The starting design is an antibody Fv, a heavy and a light variable domain, modelled against a DUF3298 domain-containing protein from Jeotgalicoccus.

Target sequence: MIFANGDKVITYQDDASVIKNIKAQYDQEALKVNNPYIGEVAFTKNTVSFYYDPVEVMENENTIEPANYIISIVEPMLDSVSEGK

Starting design: VH: EVQLVESGGGLVQPGGSLRLSCAASGFTISESVMHWVRQAPGKGLEWVASIYHAYGFTYYADSVKGRFTISADTSKNTAYLQMNSLRAEDTAVYYCARLTVVPGYSGDYSGGYWGQGTLVTVSS VL: DIQMTQSPSSLSASVGDRVTITCRASQSIYYLLAWYQQKPGKAPKLLIYSATSLQSGVPSRFSGSRSGTDFTLTISSLQPEDFATYYCQQGRSLPYTFGQGTKVEIK

Predicted starting complex, target first:
């Protein structure tokens, strides 16, 4: 499940085994978050959270919907992990 | 329950002015992105203007820049579209809307809500 | 500006038919596409957001799919209440733009 967690964070929530696999790929740089607006990526047992700057997104991407822009970047990336890449 | 209610439409001569209102309930307008979208009779949908009040951003379609101003009054939970120098091609039903849907932490959907529309007719 | 080319502009179908409506974006919009249904005299109603996600309260006969810049709305079994005009809308960049619409007539 992917959702906005306030106006500066997009969170993906799943079973702990899925999050552990995502973290392993992230730590090995097999999962690259290559976007200038996403800074910190934080893991808990059941979540991964992508911190972003909504003002930079709106100013540079010609959008007034920054959360949607960030979801559009991270969701396909997370789907590739679930499909075994 | 999310509700959006437009008002302020009517008949106006070319060069005239109108102010449309969008009264919102069930959410806080100042923390949301609000849009105005219009539909000329028998035609499709055209985005007009947007406001993200919390961040102070406003954007306009080229067809209305310099003539229309979007704003919000947080104490009344109401968005406005001030329309000046009206032209015949501005004749349309004007909707206020939350267009983009982003699931919230509690599973709330933040978009996909439209008002009933208010008709603006610009004619001699 | 991102143009949304929607086809067909109209169609007639029978109750129970599978109906497919397409939109093509003039450039990449990722998954930032919505599908709306509009009945005469009414505001648009959101059906599908993020290209493939079904809005709450929308019947499961509606579905959305994406292949590159080509987007599809499918009604798996057309019902009499599905008589309407359907619009796609891109949310990638301003100005936000809509397809020209597809009128679905039930016969």
């Amino acid at each position: 499940m992917i959702f906005a967690n306030g106006d500066k964070v997009i969170t993906y929530q799943d079973d702990a085994s899925v999050i552990k696999n995502i973290k392993a790929q992230y730590d090995q740089e097999a999962l690259k978050v290559n976007n200038p607006y996403i800074g910190e990526v934080a893991f808990t047992k059941n979540t991964v959270s992508f911190y972003y700057d909504p003002v930079e997104v709106m100013e540079n991407e010609n959008t007034i919907e920054p959360a949607n822009y960030i979801i559009s970047i991270v969701e396909p990336m997370l789907d590739s992990v679930s499909e075994g890449k | 329950e999310v509700q959006l209610v437009e008002s302020g439409g009517g008949l106006v001569q070319p060069g005239g002015s109108l102010r449309l209102s969008c009264a919102a309930s069930g959410f806080t307008i100042s923390e949301s992105v609000m849009h105005w979208v219009r539909q000329a009779p028998g035609k499709g949908l055209e985005w007009v203007a947007s406001i993200y009040h919390a961040y102070g951003f406003t954007y306009y379609a080229d067809s209305v820049k310099g003539r229309f101003t979007i704003s919000a009054d947080t104490s009344k939970n109401t968005a406005y579209l001030q329309m000046n120098s009206l032209r015949a091609e501005d004749t349309a039903v004007y909707y206020c809307a939350r267009l983009t849907v982003v699931p919230g932490y509690s599973g709330d959907y933040s978009g996909g809500y439209w008002g009933q529309g208010t008709l603006v007719t610009v004619s001699s | 500006d991102i143009q949304m080319t929607q086809s067909p502009s109209s169609l007639s179908a029978s109750v129970g038919d599978r109906v497919t409506i397409t939109c093509r974006a003039s450039q990449s919009i990722y998954y930032l596409l919505a599908w709306y249904q509009q009945k005469p005299g009414k505001a648009p109603k959101l059906l599908i957001y993020s290209a493939t996600s079904l809005q709450s309260g929308v019947p499961s006969r509606f579905s959305g799919s994406r292949s590159g810049t080509d987007f599809t709305l499918t009604i798996s079994s057309l019902q009499p209440e599905d008589f309407a005009t359907y619009y796609c809308q891109q949310g990638r960049s301003l100005p936000y733009t809509f397809g020209q619409g597809t009128k679905v007539e039930i016969k």

Numbering runs sequentially along each chain, and residues labelled heavy or light are the antibody's. Every structure here is computed, and every gain, loss or tie is an estimate rather than a measurement.

The antibody closes around a target loop containing Ile64 and Glu65. Aromatic side chains of heavy CDR-H2 cover target Val55 and Met58, CDR-H3 pairs backbones with the strand at target Ala4, and light CDR-L3 holds the loop itself. Light CDR-L1 rests on the helix running from target Pro66 to Pro76. Each mutant is compared with the best design so far, called the parent sequence.

What happens when heavy S50T, light L32Y and light Y96F are combined? Heavy Ser50 lies against target Ile64, and light Leu32 against target Asn68 and Ser72. Light Tyr96 packs on target Ile64 and Glu65 and hydrogen-bonds to Thr63 and the Ile64 backbone.

Result: A large predicted loss, and the parent sequence stays. The mutant cannot be placed on the target with confidence. Removing the tyrosine hydroxyl or crowding the other two sites could be responsible, but the replacements cannot be separated.

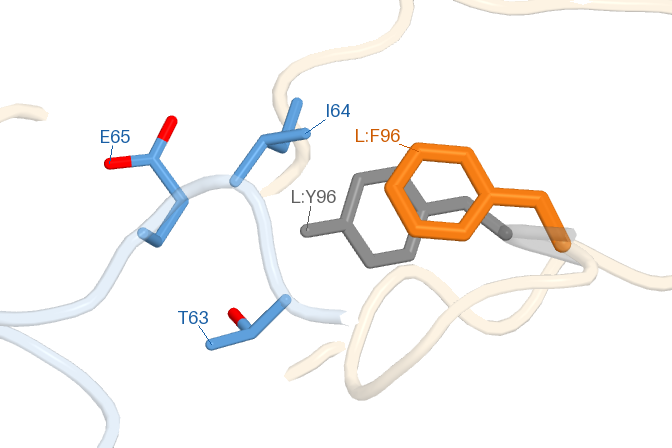
Light Y96F beside target Thr63, Ile64 and Glu65, with the old side chain gray, the new one orange and target residues blue. Each close-up shows one of several predicted models, with close polar atoms joined by dashes; the description keeps to bonds found in a majority of the models.

Can lysine stand in for arginine in light R92K? Light Arg92, in CDR-L3, forms a salt bridge with target Glu61 and packs against Tyr69.

Result: Predicted binding is essentially unchanged, so arginine stays. Lysine gives up both contacts and only grazes target Thr63, which suggests that this salt bridge contributes little.

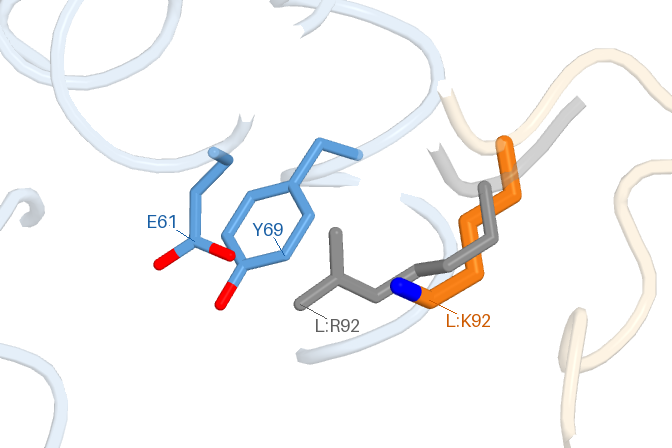
Light R92K with target Glu61 and Tyr69.

How do heavy Y59V, G104S and Y109D fare together? Heavy Tyr59 hydrogen-bonds to the backbone of target Met58 and packs on Ile64. In CDR-H3, heavy Gly104 brushes target Ala4, while heavy Tyr109 makes no lasting contact.

Result: The trio is predicted to improve binding and becomes the parent sequence. Heavy Val59 keeps the packing without the hydrogen bond, heavy Ser104 skims target Phe3 and Ala4, and heavy Asp109 has no steady partner. These contacts do not explain the gain, and no single replacement can claim it.

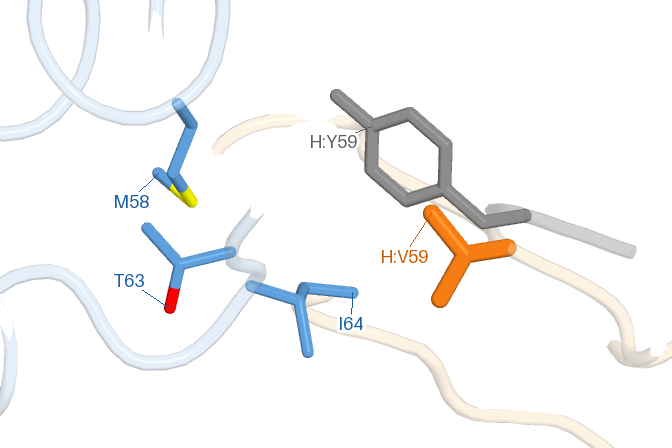
Heavy Y59V with target Met58, Thr63 and Ile64.

What does the added hydroxyl of heavy F57Y do? Heavy Phe57, in CDR-H2, rests on target Val55, Met58, Glu59 and Ile64.

Result: The prediction is neutral, and phenylalanine is kept. Tyrosine hydrogen-bonds to target Glu59 but leaves Val55. Elsewhere CDR-H3 gains hydrogen bonds while light Tyr30 loses its packing on the helix, so the changes may simply cancel.

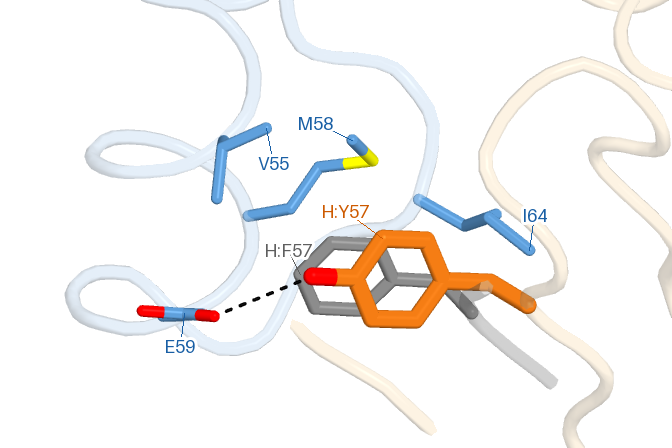
Heavy F57Y with target Val55, Met58, Glu59 and Ile64.

Where do heavy S50P, heavy Y105W and light S93G lead? Heavy Ser50 touches target Ile64, heavy Tyr105 packs on target Phe3 and Asn5 while pairing backbones with Ala4, and light Ser93 just reaches target Asn62.

Result: They are predicted to impair binding severely and are dropped. The new residues keep the old contacts, but heavy Val59 and light Tyr96 each lose an interaction with target Ile64. Proline may distort the strand leading into CDR-H2, or glycine may loosen CDR-L3; neither is tested alone.

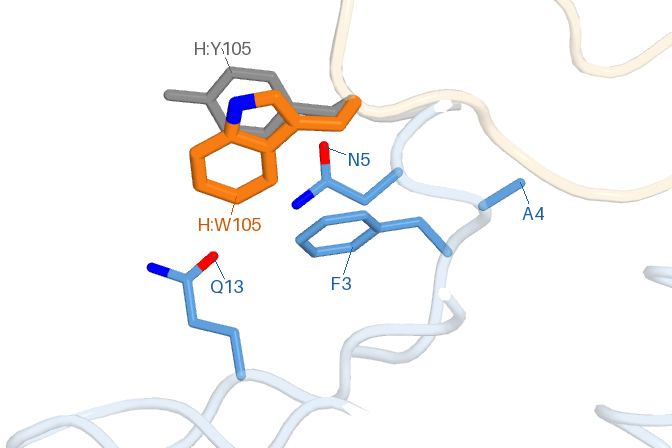
Heavy Y105W with target Phe3, Ala4, Asn5 and Gln13.

What difference does one more carbon make in heavy V102I? Heavy Val102, in CDR-H3, packs against Ile71 on the target helix.

Result: A predicted gain, and this mutant is the new parent sequence. Isoleucine keeps target Ile71 and also reaches Ala67 and Asn68, probably filling the space beside the helix more fully. Light Tyr30 also gains packing and a hydrogen bond with target Glu75.

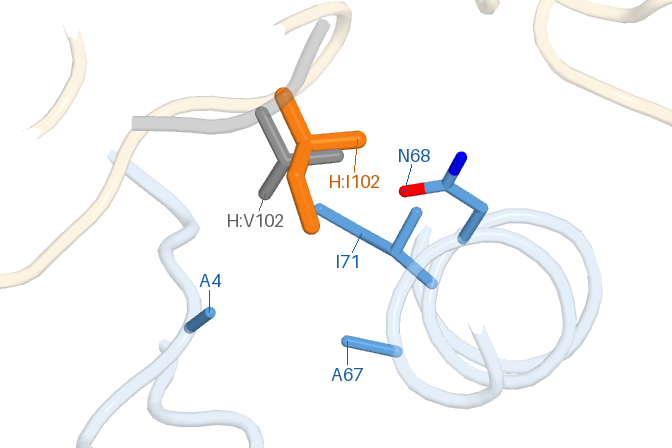
Heavy V102I with target Ala4, Ala67, Asn68 and Ile71.

What follows from heavy Y55G, F57W and L99Y? Heavy Tyr55 hydrogen-bonds to target Asp7 and covers Pro54, Val55 and Met58. Heavy Phe57 shares that patch, and heavy Leu99 hardly touches target Glu65.

Result: The predicted loss is large, and the mutant is discarded. No reliable bound arrangement emerges. Stripping the ring from heavy position 55 is a plausible cause, though the two bulkier replacements could also clash.

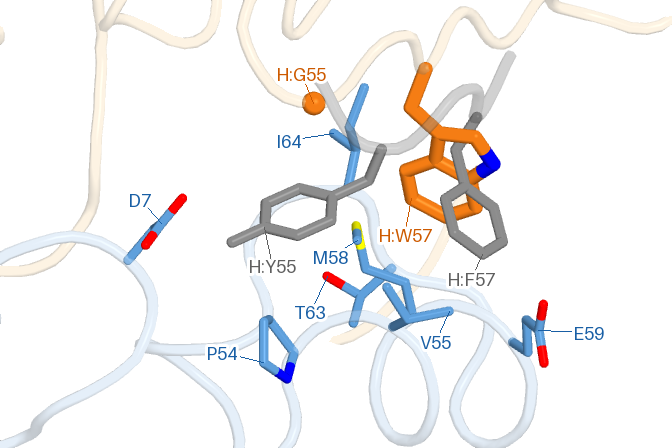
Heavy F57W and Y55G with target Asp7, Pro54, Val55, Met58, Glu59, Thr63 and Ile64.

How does a shorter side chain behave in light L94V? Light Leu94, in CDR-L3, hydrogen-bonds through its backbone to target Asn62 and packs on Asn62 and Thr63.

Result: Valine is predicted to impair binding, so leucine remains. The backbone bonds survive, but packing on target Thr63 goes, and light Tyr30 lets go of target Glu75 and Pro76. Valine probably fits the loop less closely.

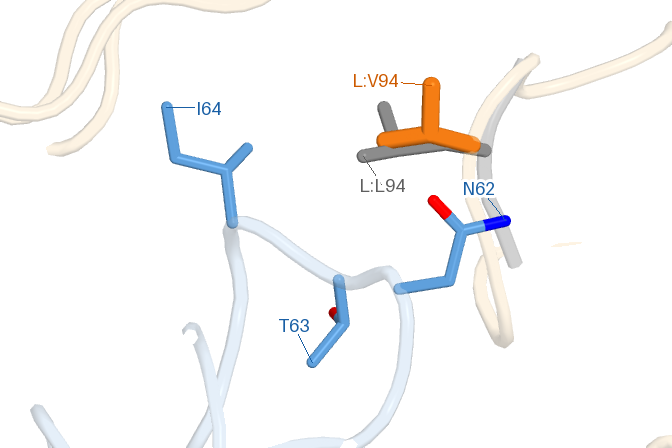
Light L94V with target Asn62, Thr63 and Ile64.

What about heavy M34I? Heavy Met34 belongs to CDR-H1 but has no steady contact with the target.

Result: No clear change is predicted, and methionine stays. Isoleucine makes no lasting contact either, as expected at a position that usually points into the antibody's core.

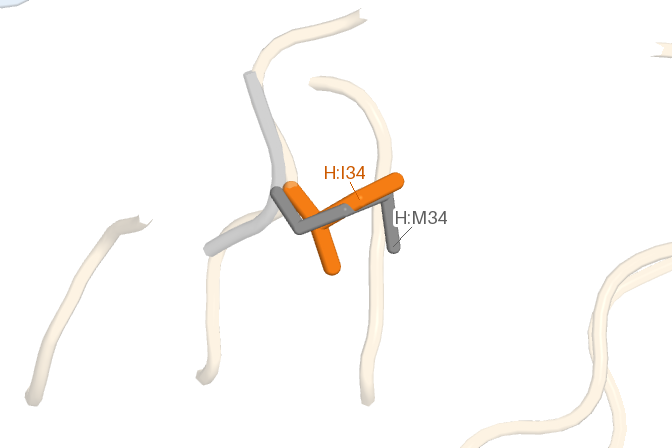
Heavy M34I, with no target residue near enough to draw.

What happens when a ring gives way to a charge in heavy Y52R? Heavy Tyr52, in CDR-H2, packs among target Met58, Ile64 and Pro66.

Result: This replacement is predicted to impair binding sharply and is not kept. Arginine still touches target Met58 and Ile64 and bonds to the Ile64 backbone, but it loses Pro66, and heavy His35 stops packing on target Glu65. The nonpolar patch likely suits a ring better than a charge with no salt-bridge partner.

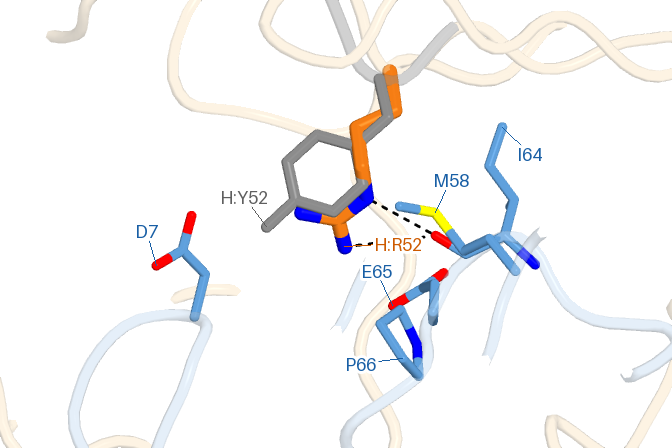
Heavy Y52R with target Asp7, Met58, Ile64, Glu65 and Pro66.

How does an aromatic side chain fare in light L94F? Light Leu94 again starts out against target Asn62 and Thr63.

Result: A large predicted loss leaves the parent sequence in place. Phenylalanine keeps the same local contacts, so these do not explain the drop. Heavy Ile102 loses target Asn68 and light Tyr30 its bond to target Glu75, hinting that the ring shifts the antibody's seating.

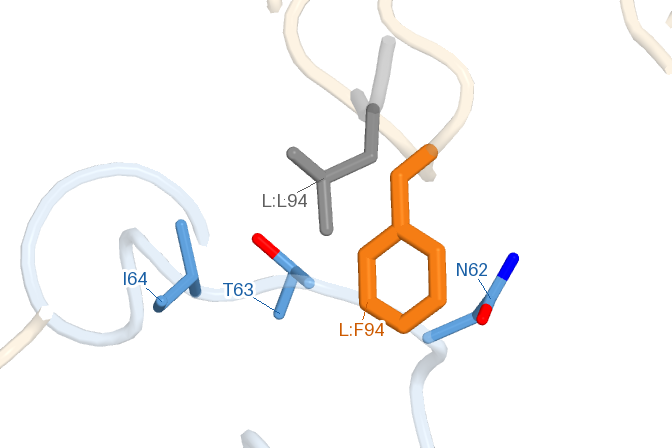
Light L94F with target Asn62, Thr63 and Ile64.

What if heavy F57Y comes with heavy Y105R and light L94A? Heavy Phe57 covers the patch around target Met58, heavy Tyr105 lies along the strand at target Ala4, and light Leu94 holds target Asn62 and Thr63.

Result: The combination is predicted to impair binding greatly and is set aside. Heavy Tyr57 again bonds to target Glu59, but heavy Arg105 retains only target Phe3, and light Ala94 scarcely meets target Asn62. Since F57Y alone is neutral in an earlier parent sequence, suspicion falls on the other two, both of which lose backbone hydrogen bonds.

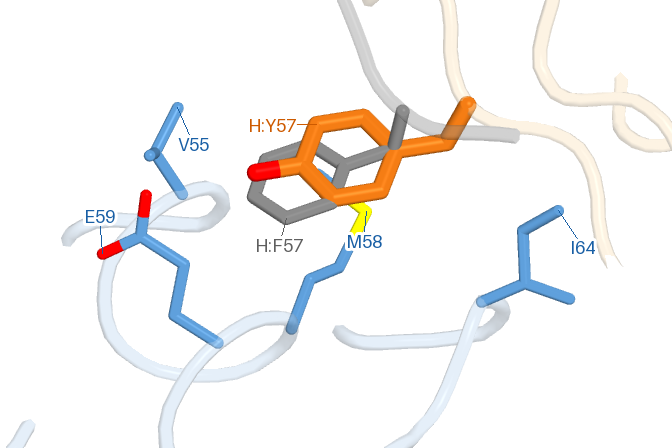
Heavy F57Y with target Val55, Met58, Glu59 and Ile64.

Does moving a branch matter in heavy I102L? Heavy Ile102 sits against target Ala67, Asn68 and Ile71.

Result: A predicted loss, so isoleucine stays. Leucine keeps those partners and even adds target Ala4, but light Tyr30 parts from target Glu75. Side-chain shape seems to matter more here than the number of neighbors touched.

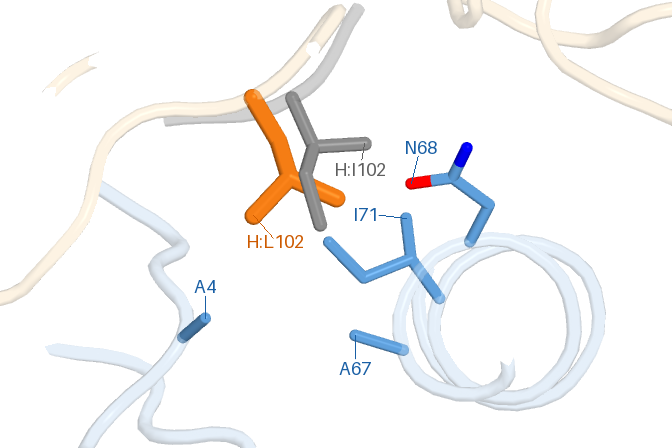
Heavy I102L with target Ala4, Ala67, Asn68 and Ile71.

What do light L32N, L94I and Y96R do as a set? Light Leu32 packs on target Asn68, and light Leu94 on target Asn62 and Thr63. Light Tyr96 hydrogen-bonds to target Thr63 and the backbone of Ile64 and Glu65, packing on the latter two.

Result: The set is predicted to impair binding and is not carried forward. Light Asn32 bonds to the target Asn68 backbone, light Ile94 adds target Ile64, and light Arg96 forms a salt bridge with target Glu65. These may not repay the loss of the tyrosine's network, though no replacement is isolated.

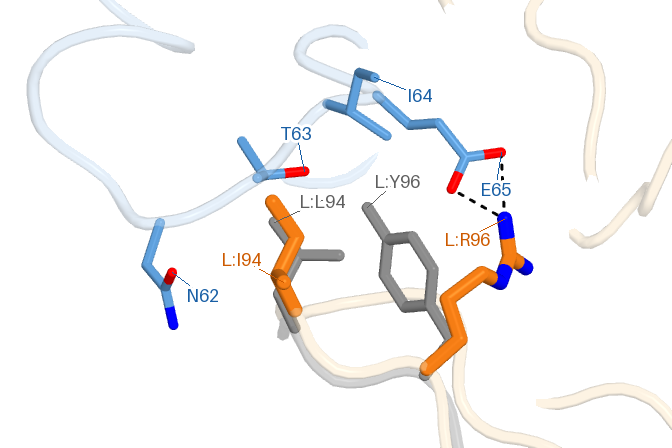
Light L94I and Y96R with target Asn62, Thr63, Ile64 and Glu65.

What does a much larger side chain do in heavy I102W? The isoleucine being replaced rests on target Ala67, Asn68 and Ile71.

Result: Tryptophan brings a predicted loss and is dropped. It keeps target Ile71, reaches Phe3 and Glu75 and bonds to the Ile2 backbone, but abandons Ala67 and Asn68. Heavy Pro103 also loses target Phe3, so the ring probably fits this space poorly.

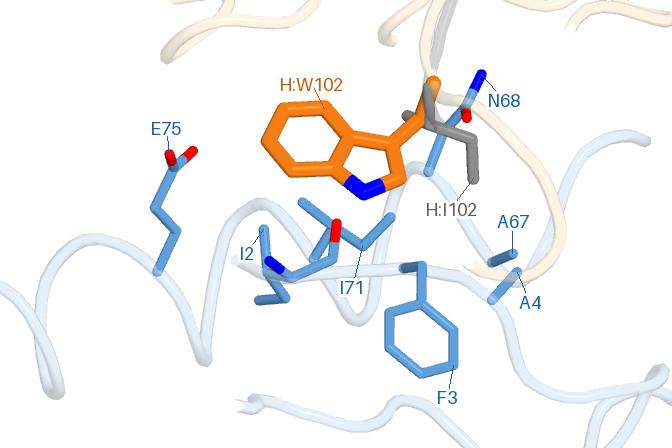
Heavy I102W with target Ile2, Phe3, Ala4, Ala67, Asn68, Ile71 and Glu75.

What comes of light Y31K? Light Tyr31, in CDR-L1, touches target Pro76 in the starting design but has no steady contact in the parent sequence.

Result: Lysine is predicted to improve binding and is adopted. It forms a salt bridge with target Glu75, which likely puts an idle position to use.

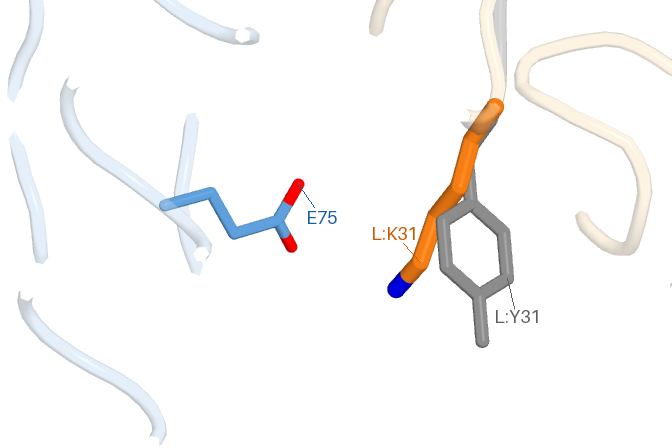
Light Y31K with target Glu75.

This last mutant is the best overall, carrying heavy Y59V, V102I, G104S and Y109D and light Y31K. It shows a large predicted gain over the start, and its interface is modelled with confidence.

Final design: VH: EVQLVESGGGLVQPGGSLRLSCAASGFTISESVMHWVRQAPGKGLEWVASIYHAYGFTVYADSVKGRFTISADTSKNTAYLQMNSLRAEDTAVYYCARLTVIPSYSGDDSGGYWGQGTLVTVSS VL: DIQMTQSPSSLSASVGDRVTITCRASQSIYKLLAWYQQKPGKAPKLLIYSATSLQSGVPSRFSGSRSGTDFTLTISSLQPEDFATYYCQQGRSLPYTFGQGTKVEIK

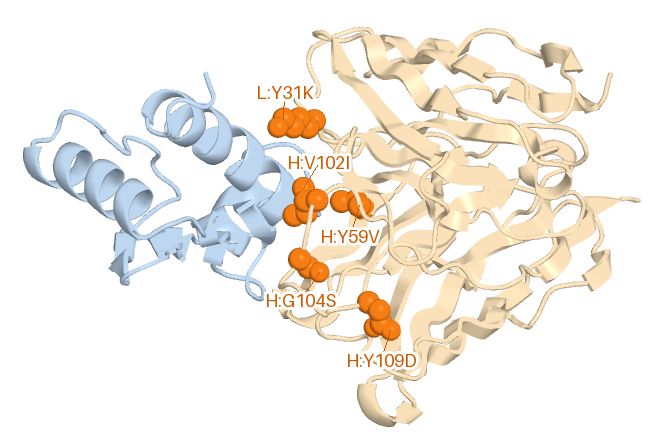
The final complex, with the target pale blue, the binder pale orange and side chains that differ from the start as orange spheres.

So what does this target want? The predictions favor aromatic rings at heavy 52, 55 and 57 over the patch around target Met58 and Ile64, with the most direct evidence at 52. They favor isoleucine at heavy 102 against target Ala67, Asn68 and Ile71, and lysine at light 31 facing target Glu75, beside light Tyr30. Leucine is the preferred residue tried at light 94. Light Tyr96 on the target loop and the backbone pairing of heavy Pro103 and Tyr105 with target Ala4 also look worth preserving, although that evidence comes from combined replacements.

The predictions argue against arginine at heavy 52, valine or phenylalanine at light 94, and trading heavy Ile102 for leucine or tryptophan. They also warn against counting on any new hydrogen bond or salt bridge that costs existing packing.